User: Here are the target, a PQQ-binding-like beta-propeller repeat protein from Lactobacillus helveticus, and a 74-residue minibinder.

Target: MYIYASNNDKIFKISAQNGKIVWQRKVNGNVHRHTVIADSQAVYYTTLKGEFGSLKLKNGTVNWKVNIEEGIITPPTVINGSLLIIGDSSIYVVDKKEGLIYQKIPTGHSPYSAATIFRNRVFLGAGEPPINGLLFCFEFNQGVNNNLEISQDFYVGNTLNSKKL

Starting design: GLGVPKEIAEPLIPIVDKILKALDKLFDKVMKIVNKLKDKDPKNADKIFDEGLKIAKVIFKPKRIMRNLKAALQ

Co-folded model of the target and the binder:
């Protein structure tokens, strides 16, 4: 059993049985809140400096990495075969296997928290105090890349059709 | 474009790049300080990170503006 953790600009794979570091990898910038996401295929990460990537579970070598031109303050979210990357002013939908950005959706607002997934919908809180937050909701279909229509000013559930074909 | 003549826009691009690099260096310095403070006070590391993030986010906006300006000059 392994734990994947971060501190500062490093990602660690740690044995839960003996606490020993199996591997570590330096990345470009701080890993958000010392959190990485792992699935059966890889470790995924984001950095405040705008790097995101995929590392091999076994040895921590890079599968792929991408830099966007804005900071990333939330962990990545895995959605089917995709990653959702939430930048300071845009949302990026990324192919999980190869790291290709196939959608970029400007929001103009920083997120407050990681995205929440329910069924085929993504919910994202954004905005700045004391101005009330915005709640983005966008939808995608299973097995099909879709263009999302979102309202930068809407509150909960305004985007019922996520396709921008 | 901004509709800026080419002879004005082209020399401005290297200046915008220097500003972007300076903003990157400032960001790196802020996060280096945050990391040192977190290491010295692990029980407050999450709070220190959150405060550092607020400062770091102040840098995101001018960096975005400069990048948009660079794109408009090209």
């Amino acid at each position: 059993m392994y734990i994947y953790a971060s501190n500062n600009d490093k990602i660690f794979k740690i044995s839960a049985q003996n606490g020993k570091i199996v591997w570590q990898r330096k990345v470009n910038g701080n890993v958000h809140r010392h959190t990485v996401i792992a699935d059966s295929q890889a470790v995924y990460y984001t950095t405040l400096k705008g790097e995101f990537g995929s590392l091999k579970l076994k040895n921590g070598t890079v599968n792929w990495k991408v830099n966007i031109e804005e900071g990333i303050i939330t962990p990545p979210t895995v959605i089917n075969g995709s990653l959702l990357i939430i930048g300071d002013s845009s949302i990026y939908v990324v192919d999980k296997k190869e790291g290709l950005i196939y959608q970029k959706i400007p929001t103009g607002h920083s997120p407050y928290s990681a995205a929440t997934i329910f069924r085929n919908r993504v919910f994202l809180g954004a905005g700045e105090p004391p101005i009330n937050g915005l709640l983005f909701c966008f939808e995608f279909n299973q097995g099909v890349n879709n263009n999302l229509e979102i309202s930068q000013d809407f509150y909960v559930g305004n985007t019922l059709n996520s396709k921008k074909l | 474009g901004l509709g800026v003549p080419k002879e004005i826009a082209e020399p401005l691009i290297p200046i915008v790049d220097k500003i972007l690099k300076a903003l990157d260096k400032l960001f790196d310095k802020v996060m280096k300080i945050v990391n040192k403070l977190k290491d010295k006070d692990p029980k407050n590391a999450d709070k220190i990170f959150d405060e550092g993030l607020k400062i770091a986010k102040v840098i995101f906006k001018p960096k975005r503006i400069m990048r948009n300006l660079k794109a408009a000059l090209q």

How does the binder sit?

Advisor: All structures and binding effects here are computed predictions rather than experimental measurements. Two helices lie against the target's loops. On the first, Phe27 and Met31 pack on target Leu48, Asp28 pairs with target Lys49, and Asn35 and Lys38 reach target Asn30 and Asn8, respectively. On the second, Phe49, Leu53, Lys57 and Phe60 cover target His32, Leu48 and Ile73, while Arg64 and Arg67 meet target Asp88 and Glu69.

User: What does G52E do? Gly52, on the second helix, has no lasting target contact.

Advisor: The mutant ranks higher and becomes the incumbent. Glu52 hydrogen-bonds to target Asn30 and His32 and rests against Leu48. It probably fills a vacant polar site, and glutamate also suits a helix better than glycine.

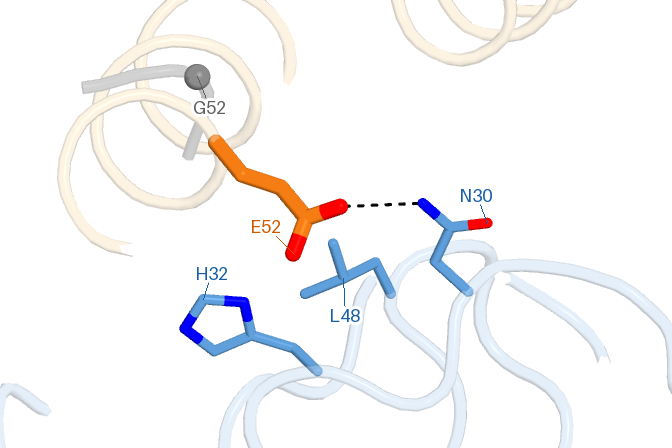
G52E beside target Asn30, His32 and Leu48, with the old side chain gray, the new one orange and target residues blue. In every panel, a dashed line is a polar contact in that particular model; the description keeps to bonds found in a majority of the models.

User: And K38E, where the first helix's Lys38 hydrogen-bonds to target Asn8?

Advisor: Predicted affinity falls. Glu38 forms a salt bridge with target Arg33, but the Asn8 bond goes, as does binder Asp50's bridge to Arg33. The new acid may simply compete for an arginine that already has partners.

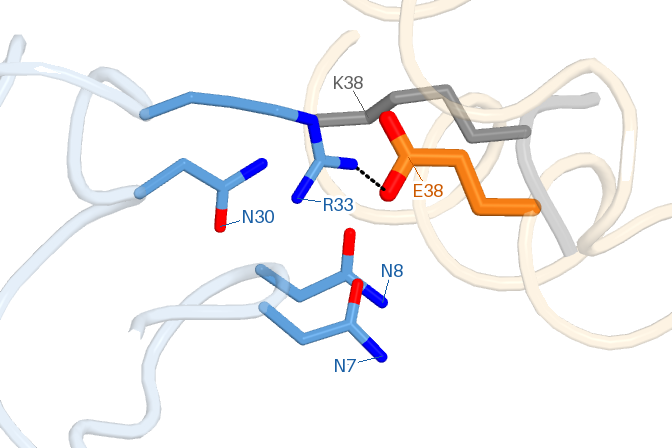
K38E with target Asn7, Asn8, Asn30 and Arg33.

User: Asp46, on the second helix, holds target Arg33 through a salt bridge and a backbone hydrogen bond. What about D46I?

Advisor: That mutant ranks far lower. Ile46 keeps no stable contact, and binder Phe27 and Phe60 come off target Leu48. Isoleucine cannot pair with a charge, and losing that tether may shift the wider interface.

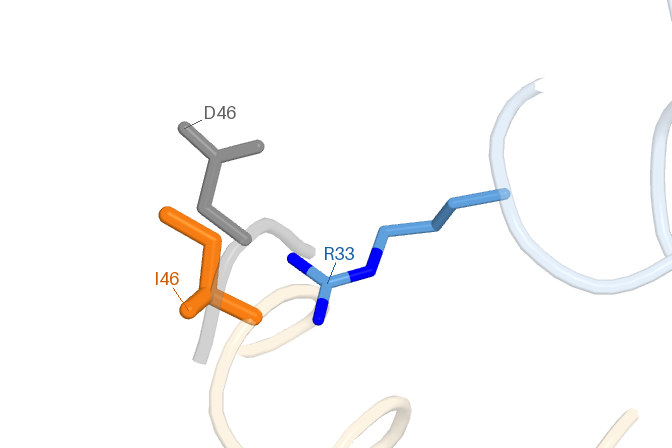
D46I with target Arg33.

User: How about D39H+F60N? Asp39 hydrogen-bonds to target Asn8, and Phe60 lies against target Leu48, Gly71, Ile73 and Asp88.

Advisor: It ranks lower. His39 loses hold of the target, and Asn60 trades broad packing for a hydrogen bond to the Leu48 backbone. Either loss could be responsible.

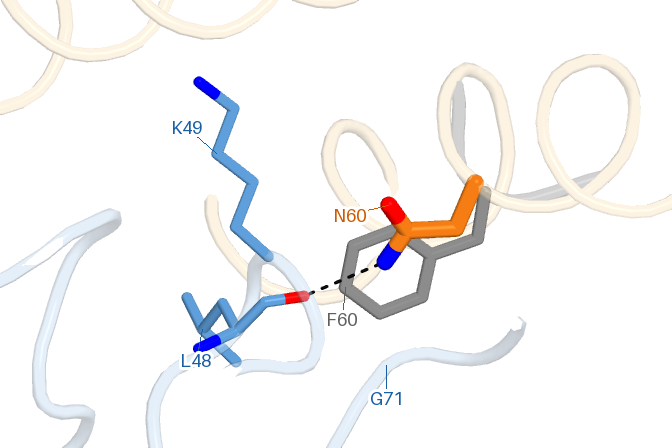
F60N with target Leu48, Lys49 and Gly71, the old binder overlaid on the new pose.

User: What happens with E52P, given Glu52's contacts with target Asn30, His32 and Leu48?

Advisor: Predicted affinity falls sharply. Pro52 only grazes Asn30 and Leu48. It cannot supply glutamate's hydrogen bonds and probably strains the helix too.

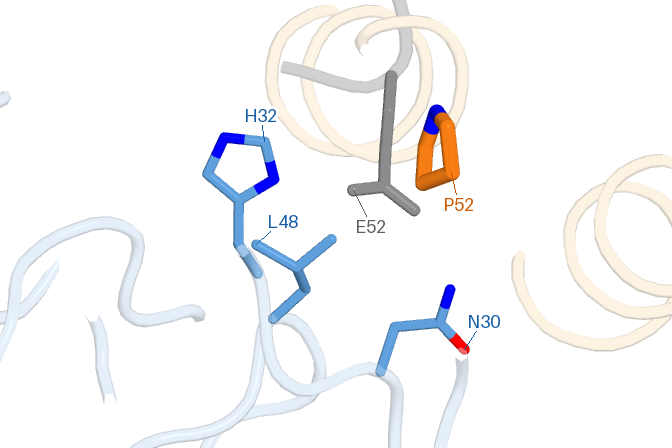
E52P with target Asn30, His32 and Leu48.

User: Take F27A+L53E. Phe27 sits against target Leu48 and Lys49, and Leu53 against target His32 and Ile73.

Advisor: The incumbent stays, as this mutant ranks lower. Ala27 no longer reaches the target, while Glu53 keeps only Ile73. Removing the aromatic ring is a plausible cost, but the edits are not separated.

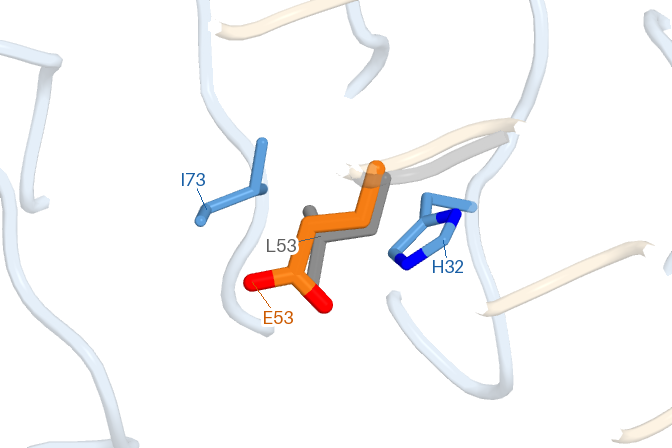
L53E with target His32 and Ile73.

User: And K63Q+R67L, further along the second helix? Lys63 brushes target Glu69, while Arg67 bonds to its backbone and packs against it and Glu70.

Advisor: The ranking is about level. Gln63 has no persistent contact, and Leu67 still leans on Glu69. These charges seem dispensable, though a new salt bridge from binder Asp24 to target Lys49 might compensate.

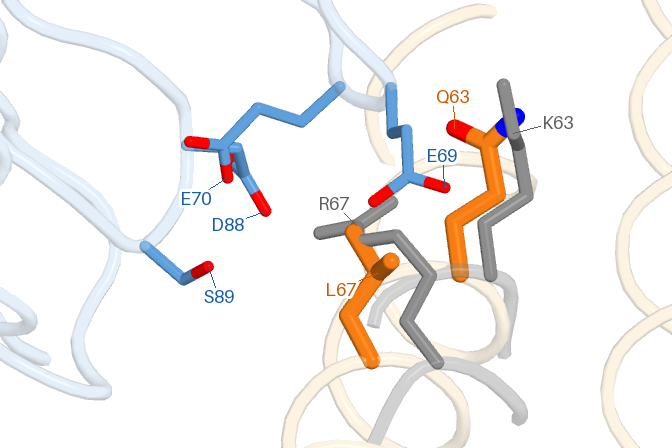
R67L and K63Q with target Glu69, Glu70, Asp88 and Ser89.

User: Does V16I matter? Val16, on the first helix, makes no regular contact with the target.

Advisor: Predicted affinity is essentially unchanged. Ile16 is also clear of the target, so this conservative swap probably has little to affect.

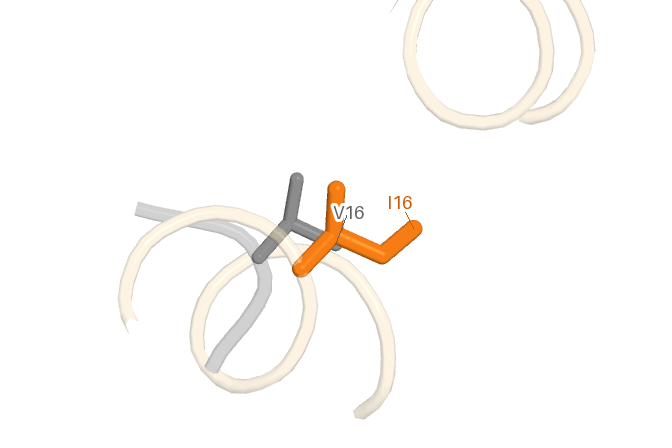
V16I, with no target residue near enough to draw.

User: What about K38R, at the lysine that hydrogen-bonds to target Asn8?

Advisor: Predicted affinity rises, and the incumbent now carries G52E+K38R. Arg38 bonds to the same Asn8, and no contact is added, so the contacts leave the gain unexplained. Arginine's longer reach and flat guanidinium group may offer better bonding geometry.

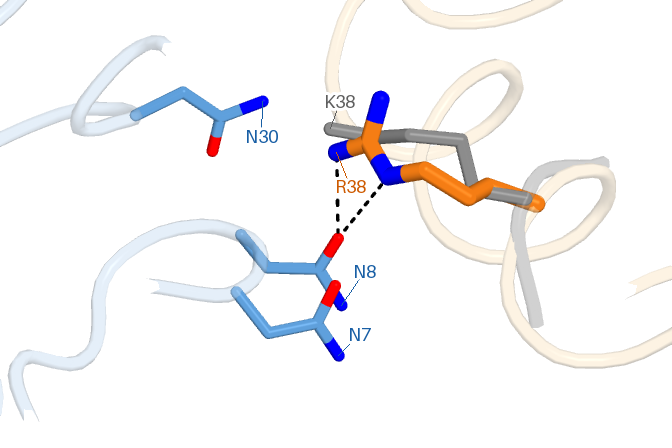
K38R with target Asn7, Asn8 and Asn30.

User: Phe49 lies over target His32 and Arg33. How does F49E fare?

Advisor: It ranks about the same. Glu49 still packs on Arg33, binder Leu53 picks up His32, and binder Asp46 loses its salt bridge to Arg33. The ring appears replaceable, perhaps because an acid also suits the neighboring arginine.

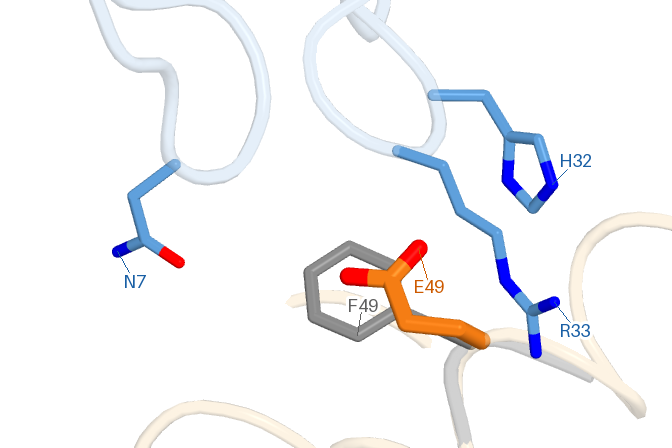
F49E with target Asn7, His32 and Arg33.

User: And M31E? Met31 now only skims target Asn30 and Leu48.

Advisor: Predicted affinity holds steady. Glu31 packs on target Gly29, bonds to the Asn30 backbone and forms a salt bridge with Lys49. The cost of pulling a charge partly out of water may cancel those gains.

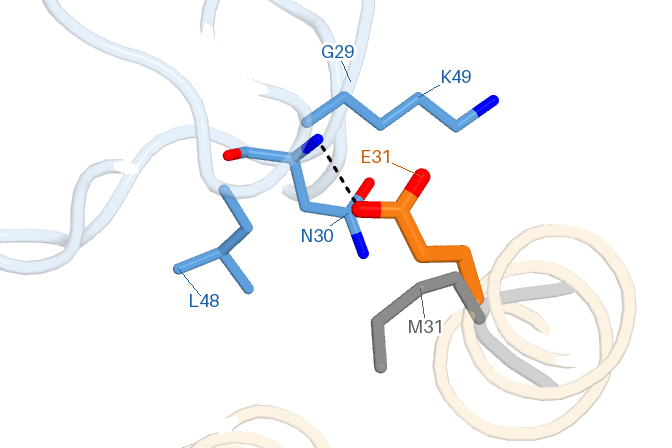
M31E with target Gly29, Asn30, Leu48 and Lys49.

User: What does N35I do? Asn35 touches target Asn8 and hydrogen-bonds to target Asn30.

Advisor: It ranks much lower. Ile35 retains the Asn8 packing but cannot bond to Asn30, and binder Glu52 loses its bond to target His32. This asparagine-rich patch seems to need a polar partner.

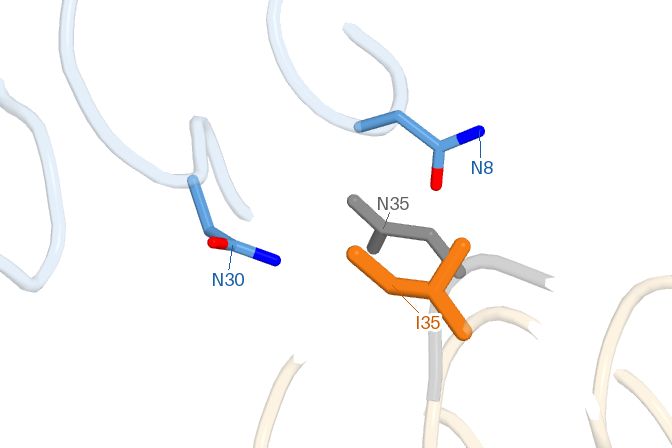
N35I with target Asn8 and Asn30.

User: Consider M31E+K43E. Met31 lightly touches target Asn30 and Leu48, and Lys43, in the loop between the helices, has no settled contact.

Advisor: The ranking hardly moves. Glu31 again engages the target's Asn30 backbone and Lys49, while Glu43 stays free. Since M31E alone is neutral, the loop's charge reversal appears to matter little.

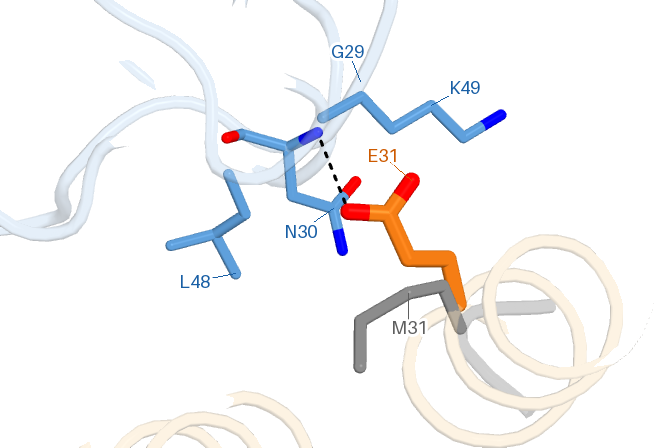
M31E with target Gly29, Asn30, Leu48 and Lys49.

User: How about R38T, replacing the arginine bonded to target Asn8?

Advisor: Predicted affinity falls steeply. Thr38 still bonds to Asn8, but binder Asp39 loses that residue, and binder Phe49 and Glu52 lose contacts with target His32. A short side chain may hold Asn8 only at its neighbors' expense. Across the variants here, length and positive charge seem to count.

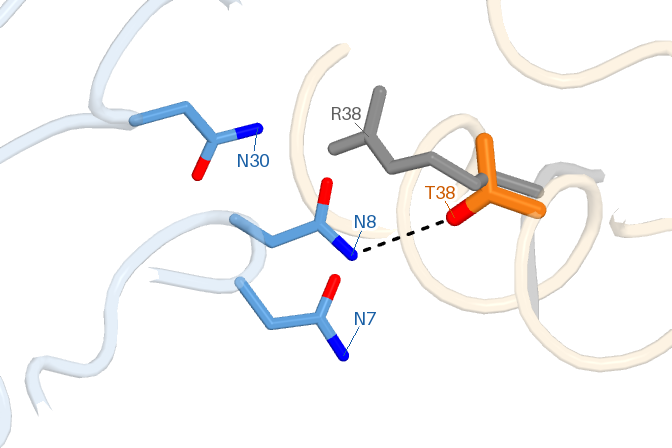
R38T with target Asn7, Asn8 and Asn30.

User: And L53E+A56F? Leu53 rests on target Ile73, and Ala56 just reaches target Leu48.

Advisor: This mutant ranks higher, and both edits join the incumbent. Glu53 stays on Ile73, while Phe56 spreads over target Leu48, Gly71 and Ile73. Binder Phe60 gives up Ile73, and binder Arg67 takes over the salt bridge to target Asp88 from Arg64. The new ring covering a hydrophobic patch is a plausible reason, but neither edit is tested alone.

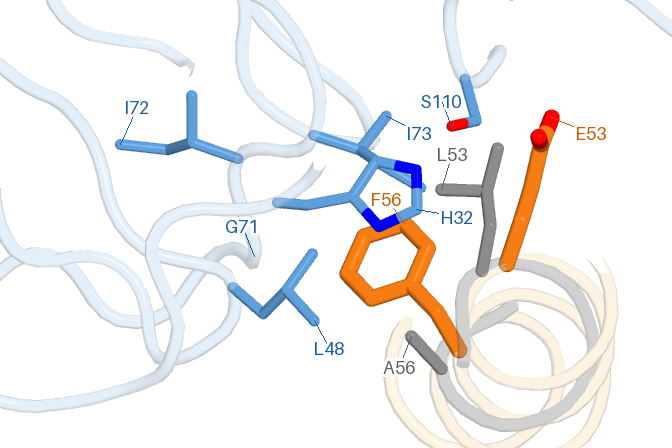
A56F and L53E with target His32, Leu48, Gly71, Ile72, Ile73 and Ser110.

User: What about I8V+P62N? Neither binder Ile8, on the first helix, nor Pro62, on the second, is in sustained contact with the target.

Advisor: The mutant ranks far below the incumbent. Neither new residue engages the target, yet binder Glu52 loses target Asn30 and Leu48, and binder Asp39 loses target Asn7. Direct contacts at the edited sites cannot explain this; the binder's own shape may change.

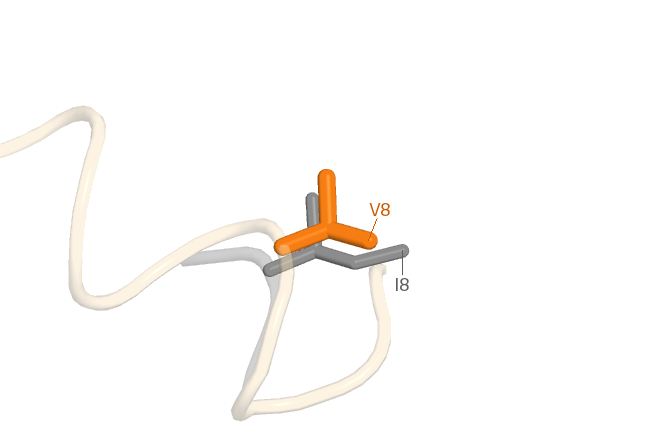
I8V, with the old binder overlaid on the new pose and no target residue near enough to draw.

User: How does R38T+R64S do? Arg38 bonds to target Asn8, and Arg64 packs against target Ser89.

Advisor: There is a large fall in predicted affinity. Thr38 merely packs on Asn8, while Ser64 hydrogen-bonds to Ser89. R38T alone is very costly in the previous incumbent, so it could account for this, leaving the effect of R64S unclear.

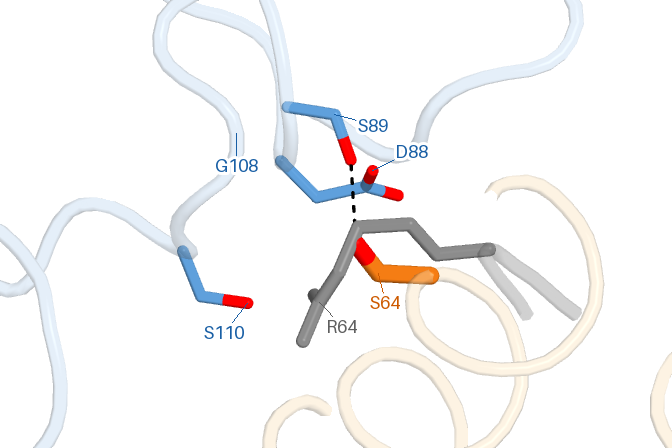
R64S with target Asp88, Ser89, Gly108 and Ser110.

User: And E52G? Glu52 bonds to target Asn30 and His32 and packs on His32 and Leu48.

Advisor: Reverting it ranks far lower. Gly52 holds none of those contacts, and binder Asp46 and Glu53 lose target Arg33 and Ile73, respectively. The glutamate evidently still matters after the later edits, perhaps by steadying the helix against the target.

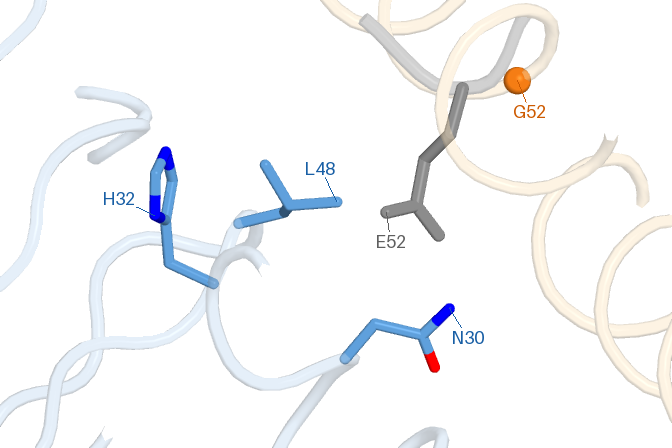
E52G with target Asn30, His32 and Leu48.

User: Which design comes out best overall?

Advisor: The incumbent carrying K38R+G52E+L53E+A56F. It ranks far higher than the start, and its interface is predicted with confidence.

Final design: GLGVPKEIAEPLIPIVDKILKALDKLFDKVMKIVNKLRDKDPKNADKIFDEEEKIFKVIFKPKRIMRNLKAALQ

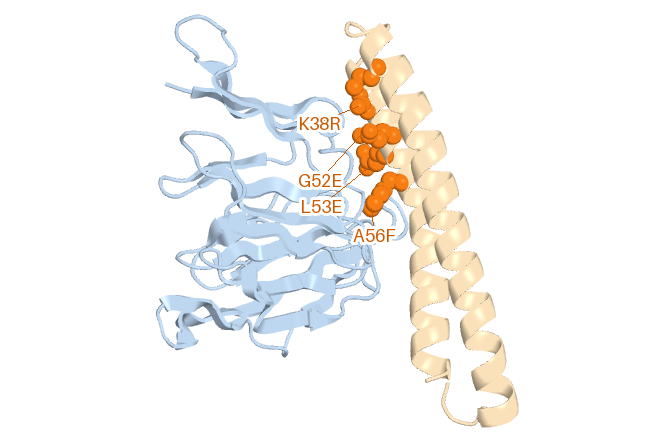
The final complex, with the target pale blue, the binder pale orange and side chains that differ from the start as orange spheres.

User: What does this target want from a binder?

Advisor: The predictions favor a polar network beside a covered hydrophobic patch. The best-supported choices are glutamate at binder position 52, bonding to target Asn30 and His32, and a long, positive side chain at 38, preferably arginine, facing target Asn8. They also favor keeping binder Asn35 against target Asn30 and binder Asp46 near target Arg33.

Aromatic rings at binder positions 27, 56 and 60 appear to suit the surface around target Leu48, Gly71 and Ile73, though that evidence comes from paired edits, as does the case for binder Asp39 and Glu53. Binder positions 16, 31, 43, 49, 63 and 67 tolerate the substitutions tried, and extra contacts alone do not ensure higher predicted affinity.

The predictions argue against glycine or proline at 52, threonine or glutamate at 38, and isoleucine at 35 or 46. They also caution against changing binder Ile8 and Pro62 together, even though neither holds the target directly.